User: How can a binder cover a site where aromatic rings lie among charged side chains, mostly on loops? The target is an Enterococcus antitoxin SocA-like Panacea domain-containing protein.

Target sequence: MHKPKDVAKWFVANTDVASGSQITPLKIQKLLYYAQAWYLAIYNEPLMDTEFEAWAHGPVVPEVYHGLSDFKYNPVSISAEYFSDAEEVSCEQEVDLLQQIMDIYGIYDGKYLEKLTHQEDPWIQTRGDLPPEARCNEVISREVMKDFYRNMQGE

Starting minibinder: SIADEDADAFESYLRFLYDEGLLTLEELRGLAEMAEAPQGIARQALEEIDERARRGEISRREHRRLRREVRRAFRKALEEIDEIVQAIIAAGQ

Co-folded model of the target and the binder:
């Protein structure tokens, strides 16, 4: 089980900026979410030792948000101080999943991914009756994440 | 468009600040609104540049250069709005 910064660094390192791809703090959050959600759905265990909170703009890992906040709306650099103590993700099963997440979701910008999470049960159920713009720090259930994406896979 | 991509990234940044408690909802809305005119100007300029390229009126090299210039100008406008963001955070916290 990894720290979220380990996986975030992997996504930054594997984003092809020469093709025009950019990875902003928002996009990192969405890629982390889908990596955890699909790892739970496929392997029945978490990839990362973290929780996701149902913020107004989608699922967020607060630690990663704070660690990368100096980038604001700009692309995140692999040389960021936040990543200096990140450990390599080298397990073949884990890397294979991360590559699949990048292939499927990495072609979209963070705003599109945010909108996608807003239409899926894990975020919706965690928000409950809250207005769309309301602040929320409720934790999204791993079980709800696992069940939702597992059912999507089977359909 | 690249202007819409930059505007979306900026709005997401403002919403993170709101979720963090550094901006009120009213401040978030006002700051996001400030980006609308520069975004519209950038979008219109990009549409004109792209149309000229489609008509063969400018080379591929000139097309890329002009698009970069529009993007740079728009990002400069976003930086100016961010100065207001930082002043709000410093003053109201």
């Amino acid at each position: 089980m990894h720290k979220p910064k380990d996986v975030a660094k992997w996504f930054v390192a594997n984003t092809d900026v020469a093709s025009g791809s950019q990875i902003t703090p928002l996009k990192i959050q969405k890629l982390l979410y889908y990596a955890q959600a699909w790892y739970l759905a496929i392997y029945n265990e978490p990839l990362m030792d973290t929780e996701f909170e149902a913020w107004a703009h989608g699922p967020v890992v607060p630690e990663v948000y704070h660690g990368l906040s100096d980038f604001k709306y700009n692309p995140v650099s692999i040389s960021a101080e936040y990543f200096s103590d990140a450990e390599e993700v080298s397990c073949e099963q884990e890397v294979d999943l991360l590559q699949q997440i990048m292939d499927i979701y990495g072609i979209y910008d963070g705003k599109y991914l945010e909108k996608l999470t807003h239409q899926e049960d894990p975020w919706i159920q965690t928000r409950g009756d809250l207005p769309p713009e309301a602040r929320c720090n409720e934790v999204i259930s791993r079980e709800v994440m696992k069940d939702f994406y597992r059912n999507m896979q089977g359909e | 468009s690249i202007a819409d991509e930059d505007a979306d990234a900026f709005e997401s940044y403002l919403r993170f600040l709101y979720d963090e408690g550094l901006l009120t909802l009213e401040e978030l809305r006002g700051l996001a609104e400030m980006a609308e005119a520069p975004q519209g100007i950038a979008r219109q300029a990009l549409e004109e540049i792209d149309e000229r390229a489609r008509r063969g009126e400018i080379s591929r090299r000139e097309h890329r250069r002009l698009r970069r210039e529009v993007r740079r100008a728009f990002r400069k406008a976003l930086e100016e709005i961010d100065e207001i963001v930082q002043a709000i955070i410093a003053a109201g916290q």

Advisor: It has to bury nonpolar surface while leaving polar groups a partner or access to water. Every structure and outcome here comes from computation, with no experimental test.

User: What does the binder substitution F16M do?

Advisor: F16, on helix 1, sits against target L26, W55, H57, V60 and Y65. Predicted binding is essentially unchanged, so phenylalanine stays. Methionine keeps target W55, V60 and Y65, suggesting that a flexible hydrophobic chain can stand in for the ring.

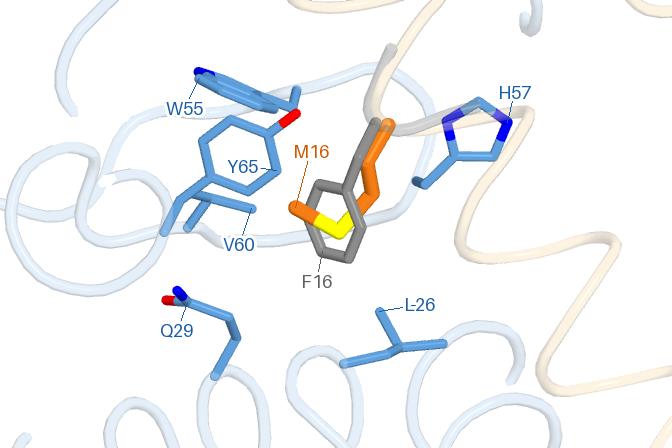
F16M near target L26, W55 and Y65, with the old side chain gray, the new orange and target residues blue. Throughout, dashed lines are the polar contacts of just the one model drawn; a bond that most other predictions lack is treated as absent in the text.

User: And D19Q with R71Y?

Advisor: Binder D19 touches target W55 and hydrogen-bonds to H57; R71, on helix 3, grazes target Q22. The pair is predicted to boost binding and becomes the baseline. Q19 contacts target W55 and R135 and bonds to the C136 backbone, while Y71 has no stable partner. Glutamine's longer reach may help, though neither substitution is isolated.

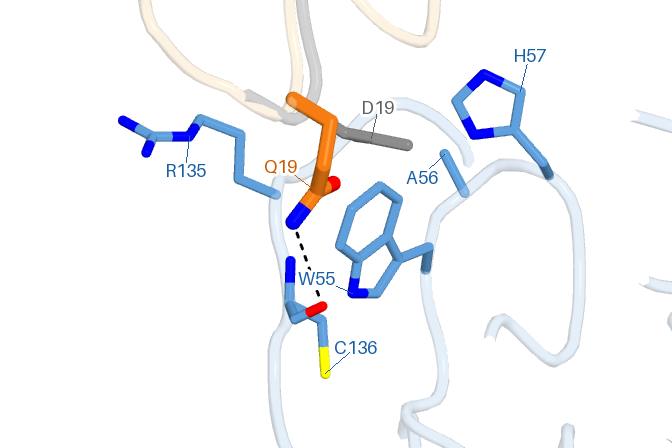
D19Q beside target W55, H57, R135 and C136.

User: What about S12D, F16Y and R75F?

Advisor: S12 and F16 make backbone hydrogen bonds with target H57, the F16 ring lies by target W55, and R75 bonds to target N74. This variant is computed to be strongly unfavorable. D12 meets target L26 and approaches E114, Y16 keeps the ring contacts, and F75 loses touch. Repulsion between the acids is one possible cause.

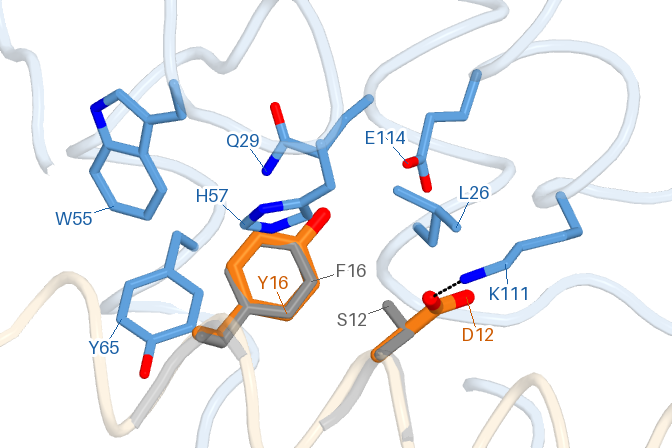
F16Y and S12D among target L26, W55, H57 and E114.

User: How do E11Q, E79T and Q86Y fare?

Advisor: E11 forms a salt bridge with target K111, while E79 and Q86 skim target Y73 and K72, respectively. The combination is expected to reduce affinity sharply. Neither Q11 nor Y86 holds a contact, and T79 stays marginal. The lost charge pair may contribute.

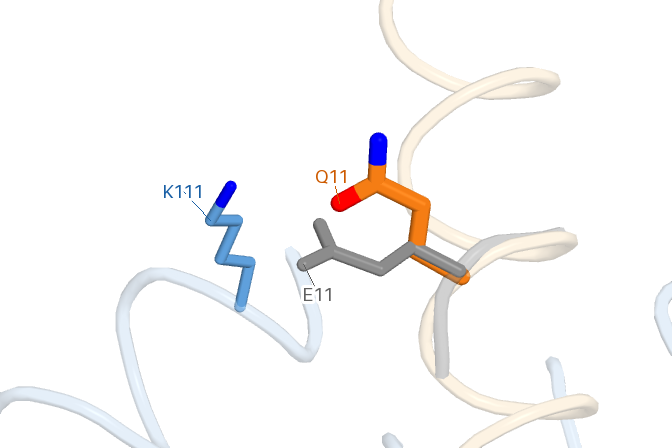
E11Q beside target K111.

User: Y13I with R15K?

Advisor: Y13 rests against target K72 and Y73; R15 touches target H57 and pairs with E114. Together these substitutions are predicted to diminish binding greatly. The binder cannot be placed reliably, so contacts offer no explanation.

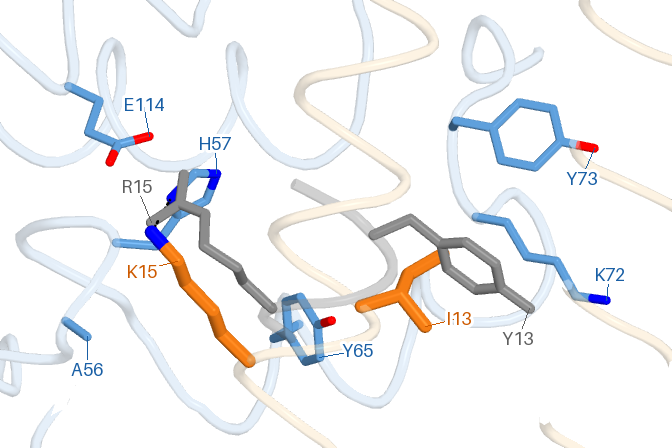
R15K and Y13I near target H57, K72, Y73 and E114.

User: And Y18K with E79M?

Advisor: Y18 lies against target R135, and E79 brushes target Y73. The result is computed to be highly unfavorable, again without a dependable structure. Lysine near that arginine could be repelled, but this is conjecture.

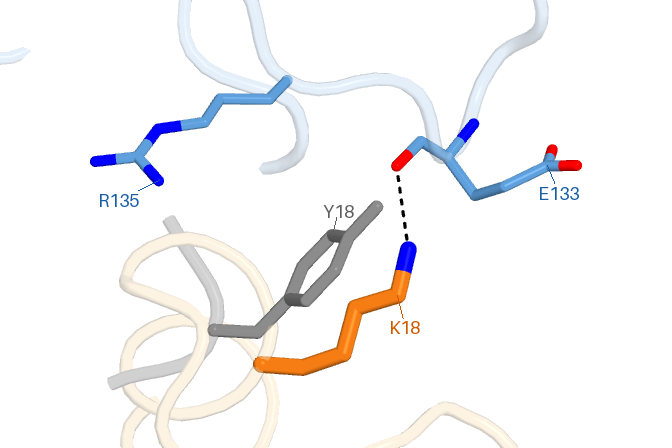
Y18K beside target E133 and R135.

User: What does R15W do alone?

Advisor: R15, on helix 1, contacts target H57 and forms a salt bridge with E114. Tryptophan is expected to enhance affinity and joins the baseline. It lies across target A56, H57 and E133, so broad ring packing apparently outweighs the lost salt bridge.

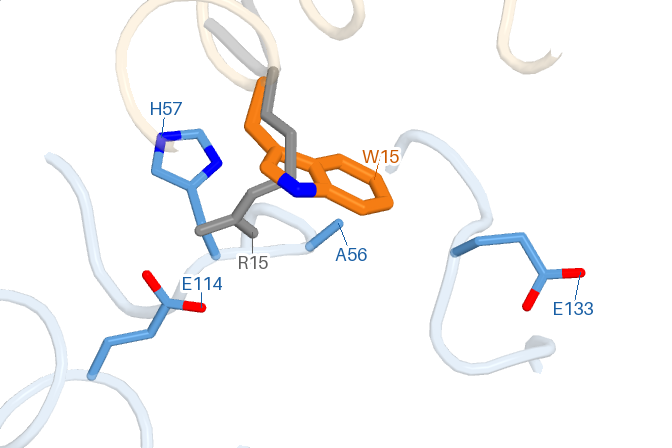
R15W among target A56, H57, E114 and E133.

User: What about F10Y with Y18E?

Advisor: F10 touches target Y73; Y18 lies along target R135 and bonds to the E133 backbone. The pair is predicted to diminish binding severely. Y10 keeps its contact, and E18 gains a salt bridge to target R135 but loses the E133 bond. Binder W15, L23 and L25 also shed contacts, hinting that charge pairing cannot replace the tyrosine's fit, although F10Y may share the blame.

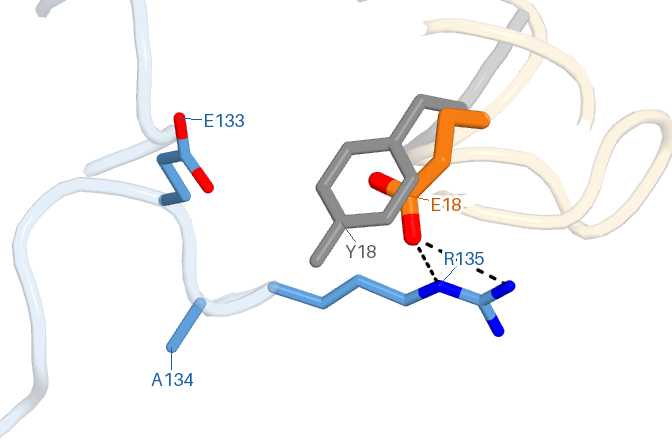
Y18E near target E133, A134 and R135.

User: And E20D with T24S?

Advisor: Binder E20 touches target Y65, and binder T24, in a loop, just reaches target R135. Expected affinity holds level, and the baseline stands. D20 keeps its contact and adds a hydrogen bond to target H66, perhaps too exposed to matter; S24 remains peripheral.

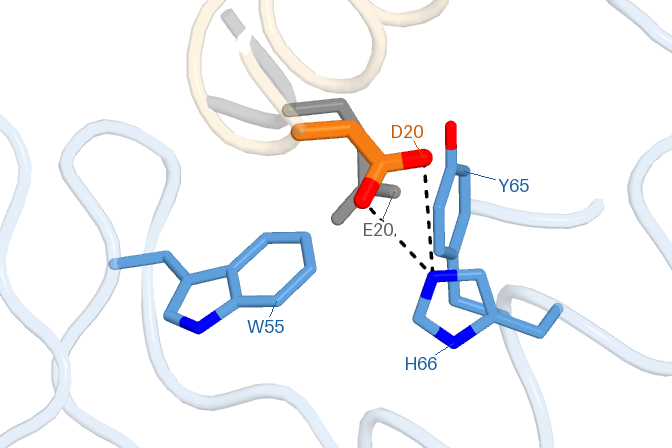
E20D beside target W55, Y65 and H66.

User: How about E11W, F16V and E20Y?

Advisor: E11 pairs with target K111, F16 nestles among target L26, W55, H57 and Y65, and E20 also meets Y65. This variant is computed to be very unfavorable. W11 touches target K111 without a salt bridge, V16 retains only target W55 and Y65, and Y20 shifts to target W55. Valine may underfill a space that methionine can occupy, but the effects cannot be separated.

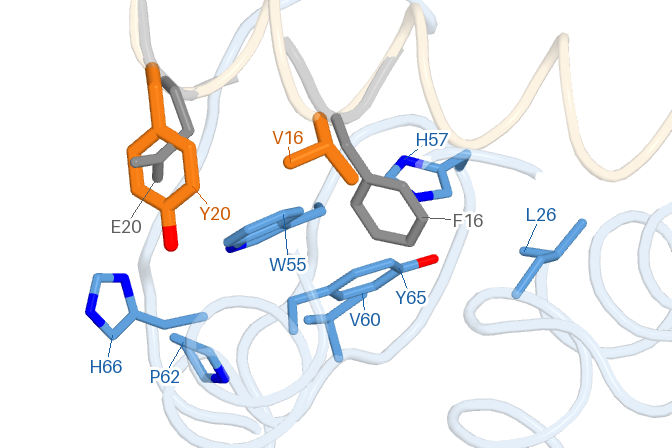
F16V and E20Y among target L26, W55, H57 and Y65.

User: What does R75M do?

Advisor: R75, on helix 3, hydrogen-bonds to target N74. The substitution is computed to be neutral and is not kept. Methionine leans on target Y73 instead, plausibly an even trade.

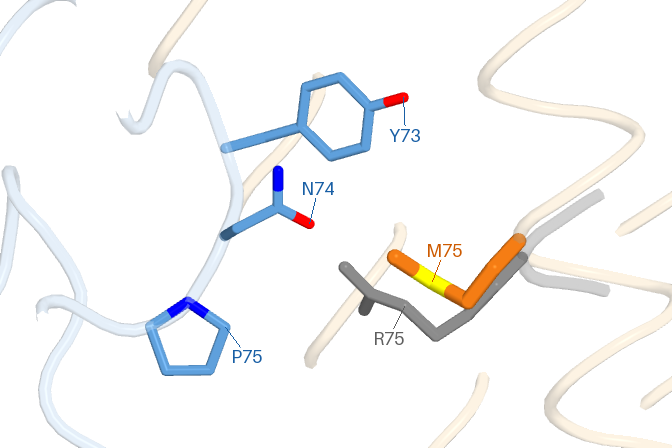
R75M beside target Y73 and N74.

User: And Y71R, R75M and E79D together?

Advisor: Y71 has no lasting contact, R75 bonds to target N74, and E79 grazes target Y73. The trio is predicted to boost binding and becomes the baseline. The restored R71 hydrogen-bonds to target Q22, while M75 covers target Y73 and D79 hydrogen-bonds to it. Since R75M alone is neutral, the gain probably needs one or both polar substitutions.

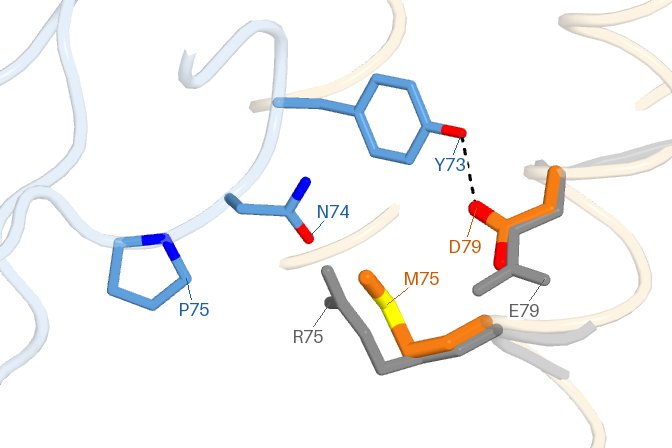
R75M and E79D near target Y73 and N74.

User: What about E5R?

Advisor: E5, early in helix 1, sits near the likewise negative target D109. Predicted binding hardly moves, so E5 stays. Arginine only skims target G20 and D109, and binder E20 loses a bond to target H66. Repulsion at this edge seems to cost little.

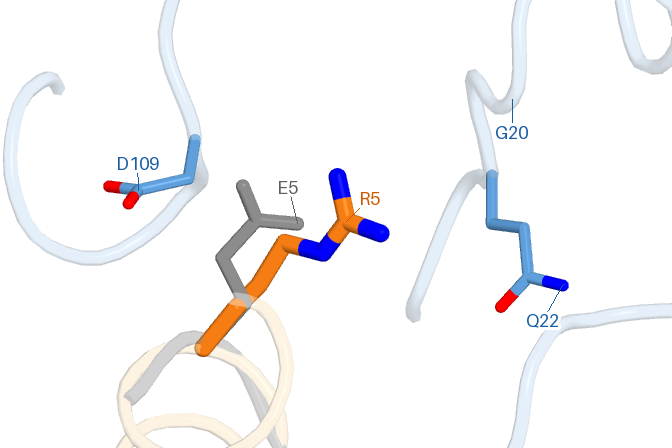
E5R near target G20, Q22 and D109.

User: And Q19V?

Advisor: Q19 touches target W55 and bonds to the C136 backbone. Valine is expected to reduce affinity and is dropped. It keeps the ring contact, but its side chain cannot hydrogen-bond, which suggests that glutamine's amide matters.

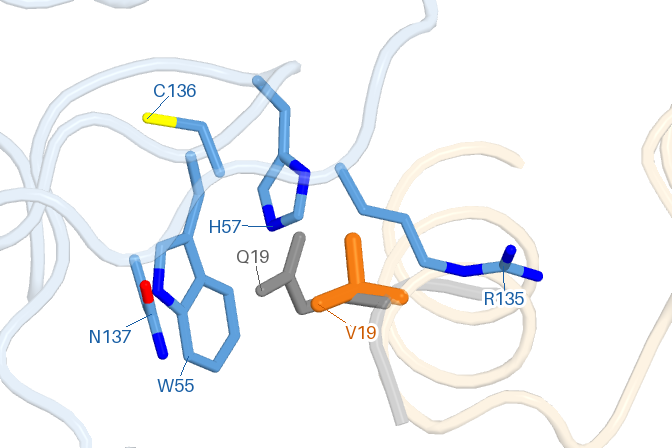
Q19V beside target W55, R135 and C136.

User: How does M75I fare?

Advisor: M75 rests on target Y73. Computed binding is about the same, and methionine remains. Isoleucine makes no persistent contact, and binder E20 loses its bond to target H66, so neither interaction appears essential.

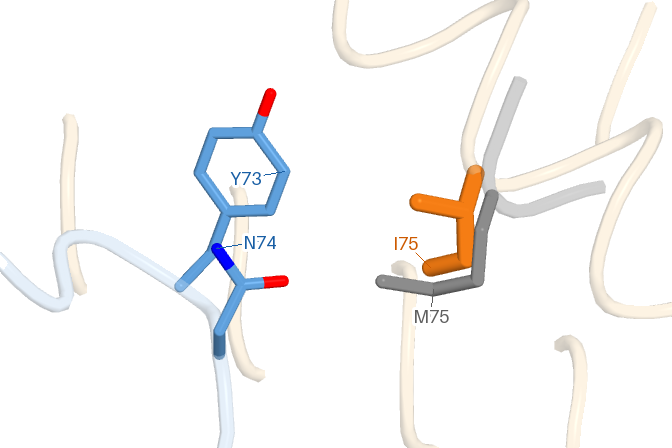
M75I beside target Y73 and N74.

User: What about E11Q, Y18G and Q19I?

Advisor: E11 now only brushes target K111, Y18 engages target E133 and R135, and Q19 meets target W55 and C136. The variant is predicted to diminish binding drastically, and no trustworthy arrangement emerges. Removing both ring and amide may release that target loop, and glycine may also loosen helix 1.

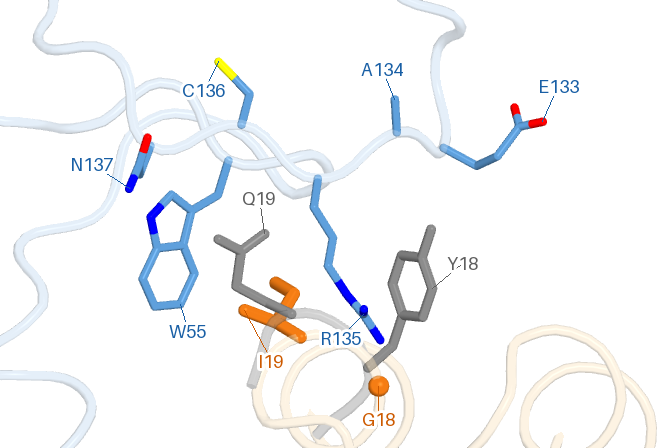
Q19I and Y18G near target W55, E133, R135 and C136.

User: Which design ranks highest, and what does this target want?

Advisor: The baseline carrying R15W, D19Q, R75M and E79D is predicted to bind far better than the start, with a confidently modelled interface.

Its sequence: SIADEDADAFESYLWFLYQEGLLTLEELRGLAEMAEAPQGIARQALEEIDERARRGEISRREHRRLRREVRRAFMKALDEIDEIVQAIIAAGQ

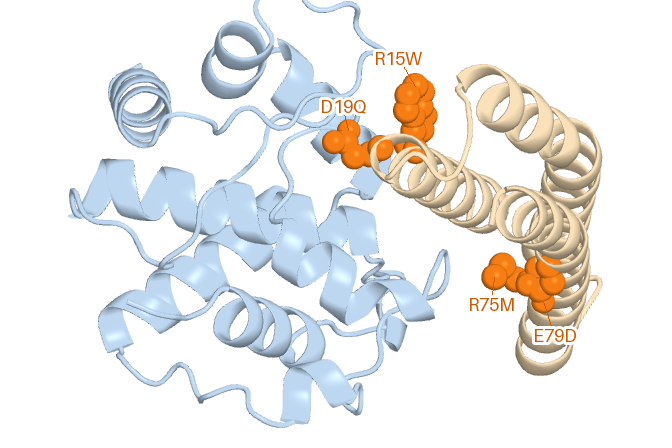
The whole complex, with the target pale blue, the binder pale orange and side chains differing from the start as orange spheres.

The predictions favor large hydrophobic side chains along binder helix 1: tryptophan at 15 against target A56, H57 and E133, and phenylalanine or methionine at 16 against target W55 and Y65. They also favor tyrosine at 18 and glutamine at 19, which combine packing with hydrogen bonds to the target backbone at E133 and C136.

Binder F10, Y13, M75 and D79 surround target Y73, while binder R71 and D82 supply polar partners for target Q22 and K72. Binder positions 5 and 75 tolerate some variety, and 20 and 24 accept conservative substitutions.

The predictions argue against valine at 19. With less certainty, because these substitutions come in groups, they also disfavor an acid at 12, a small side chain at 16, and replacing E11, Y13 or Y18.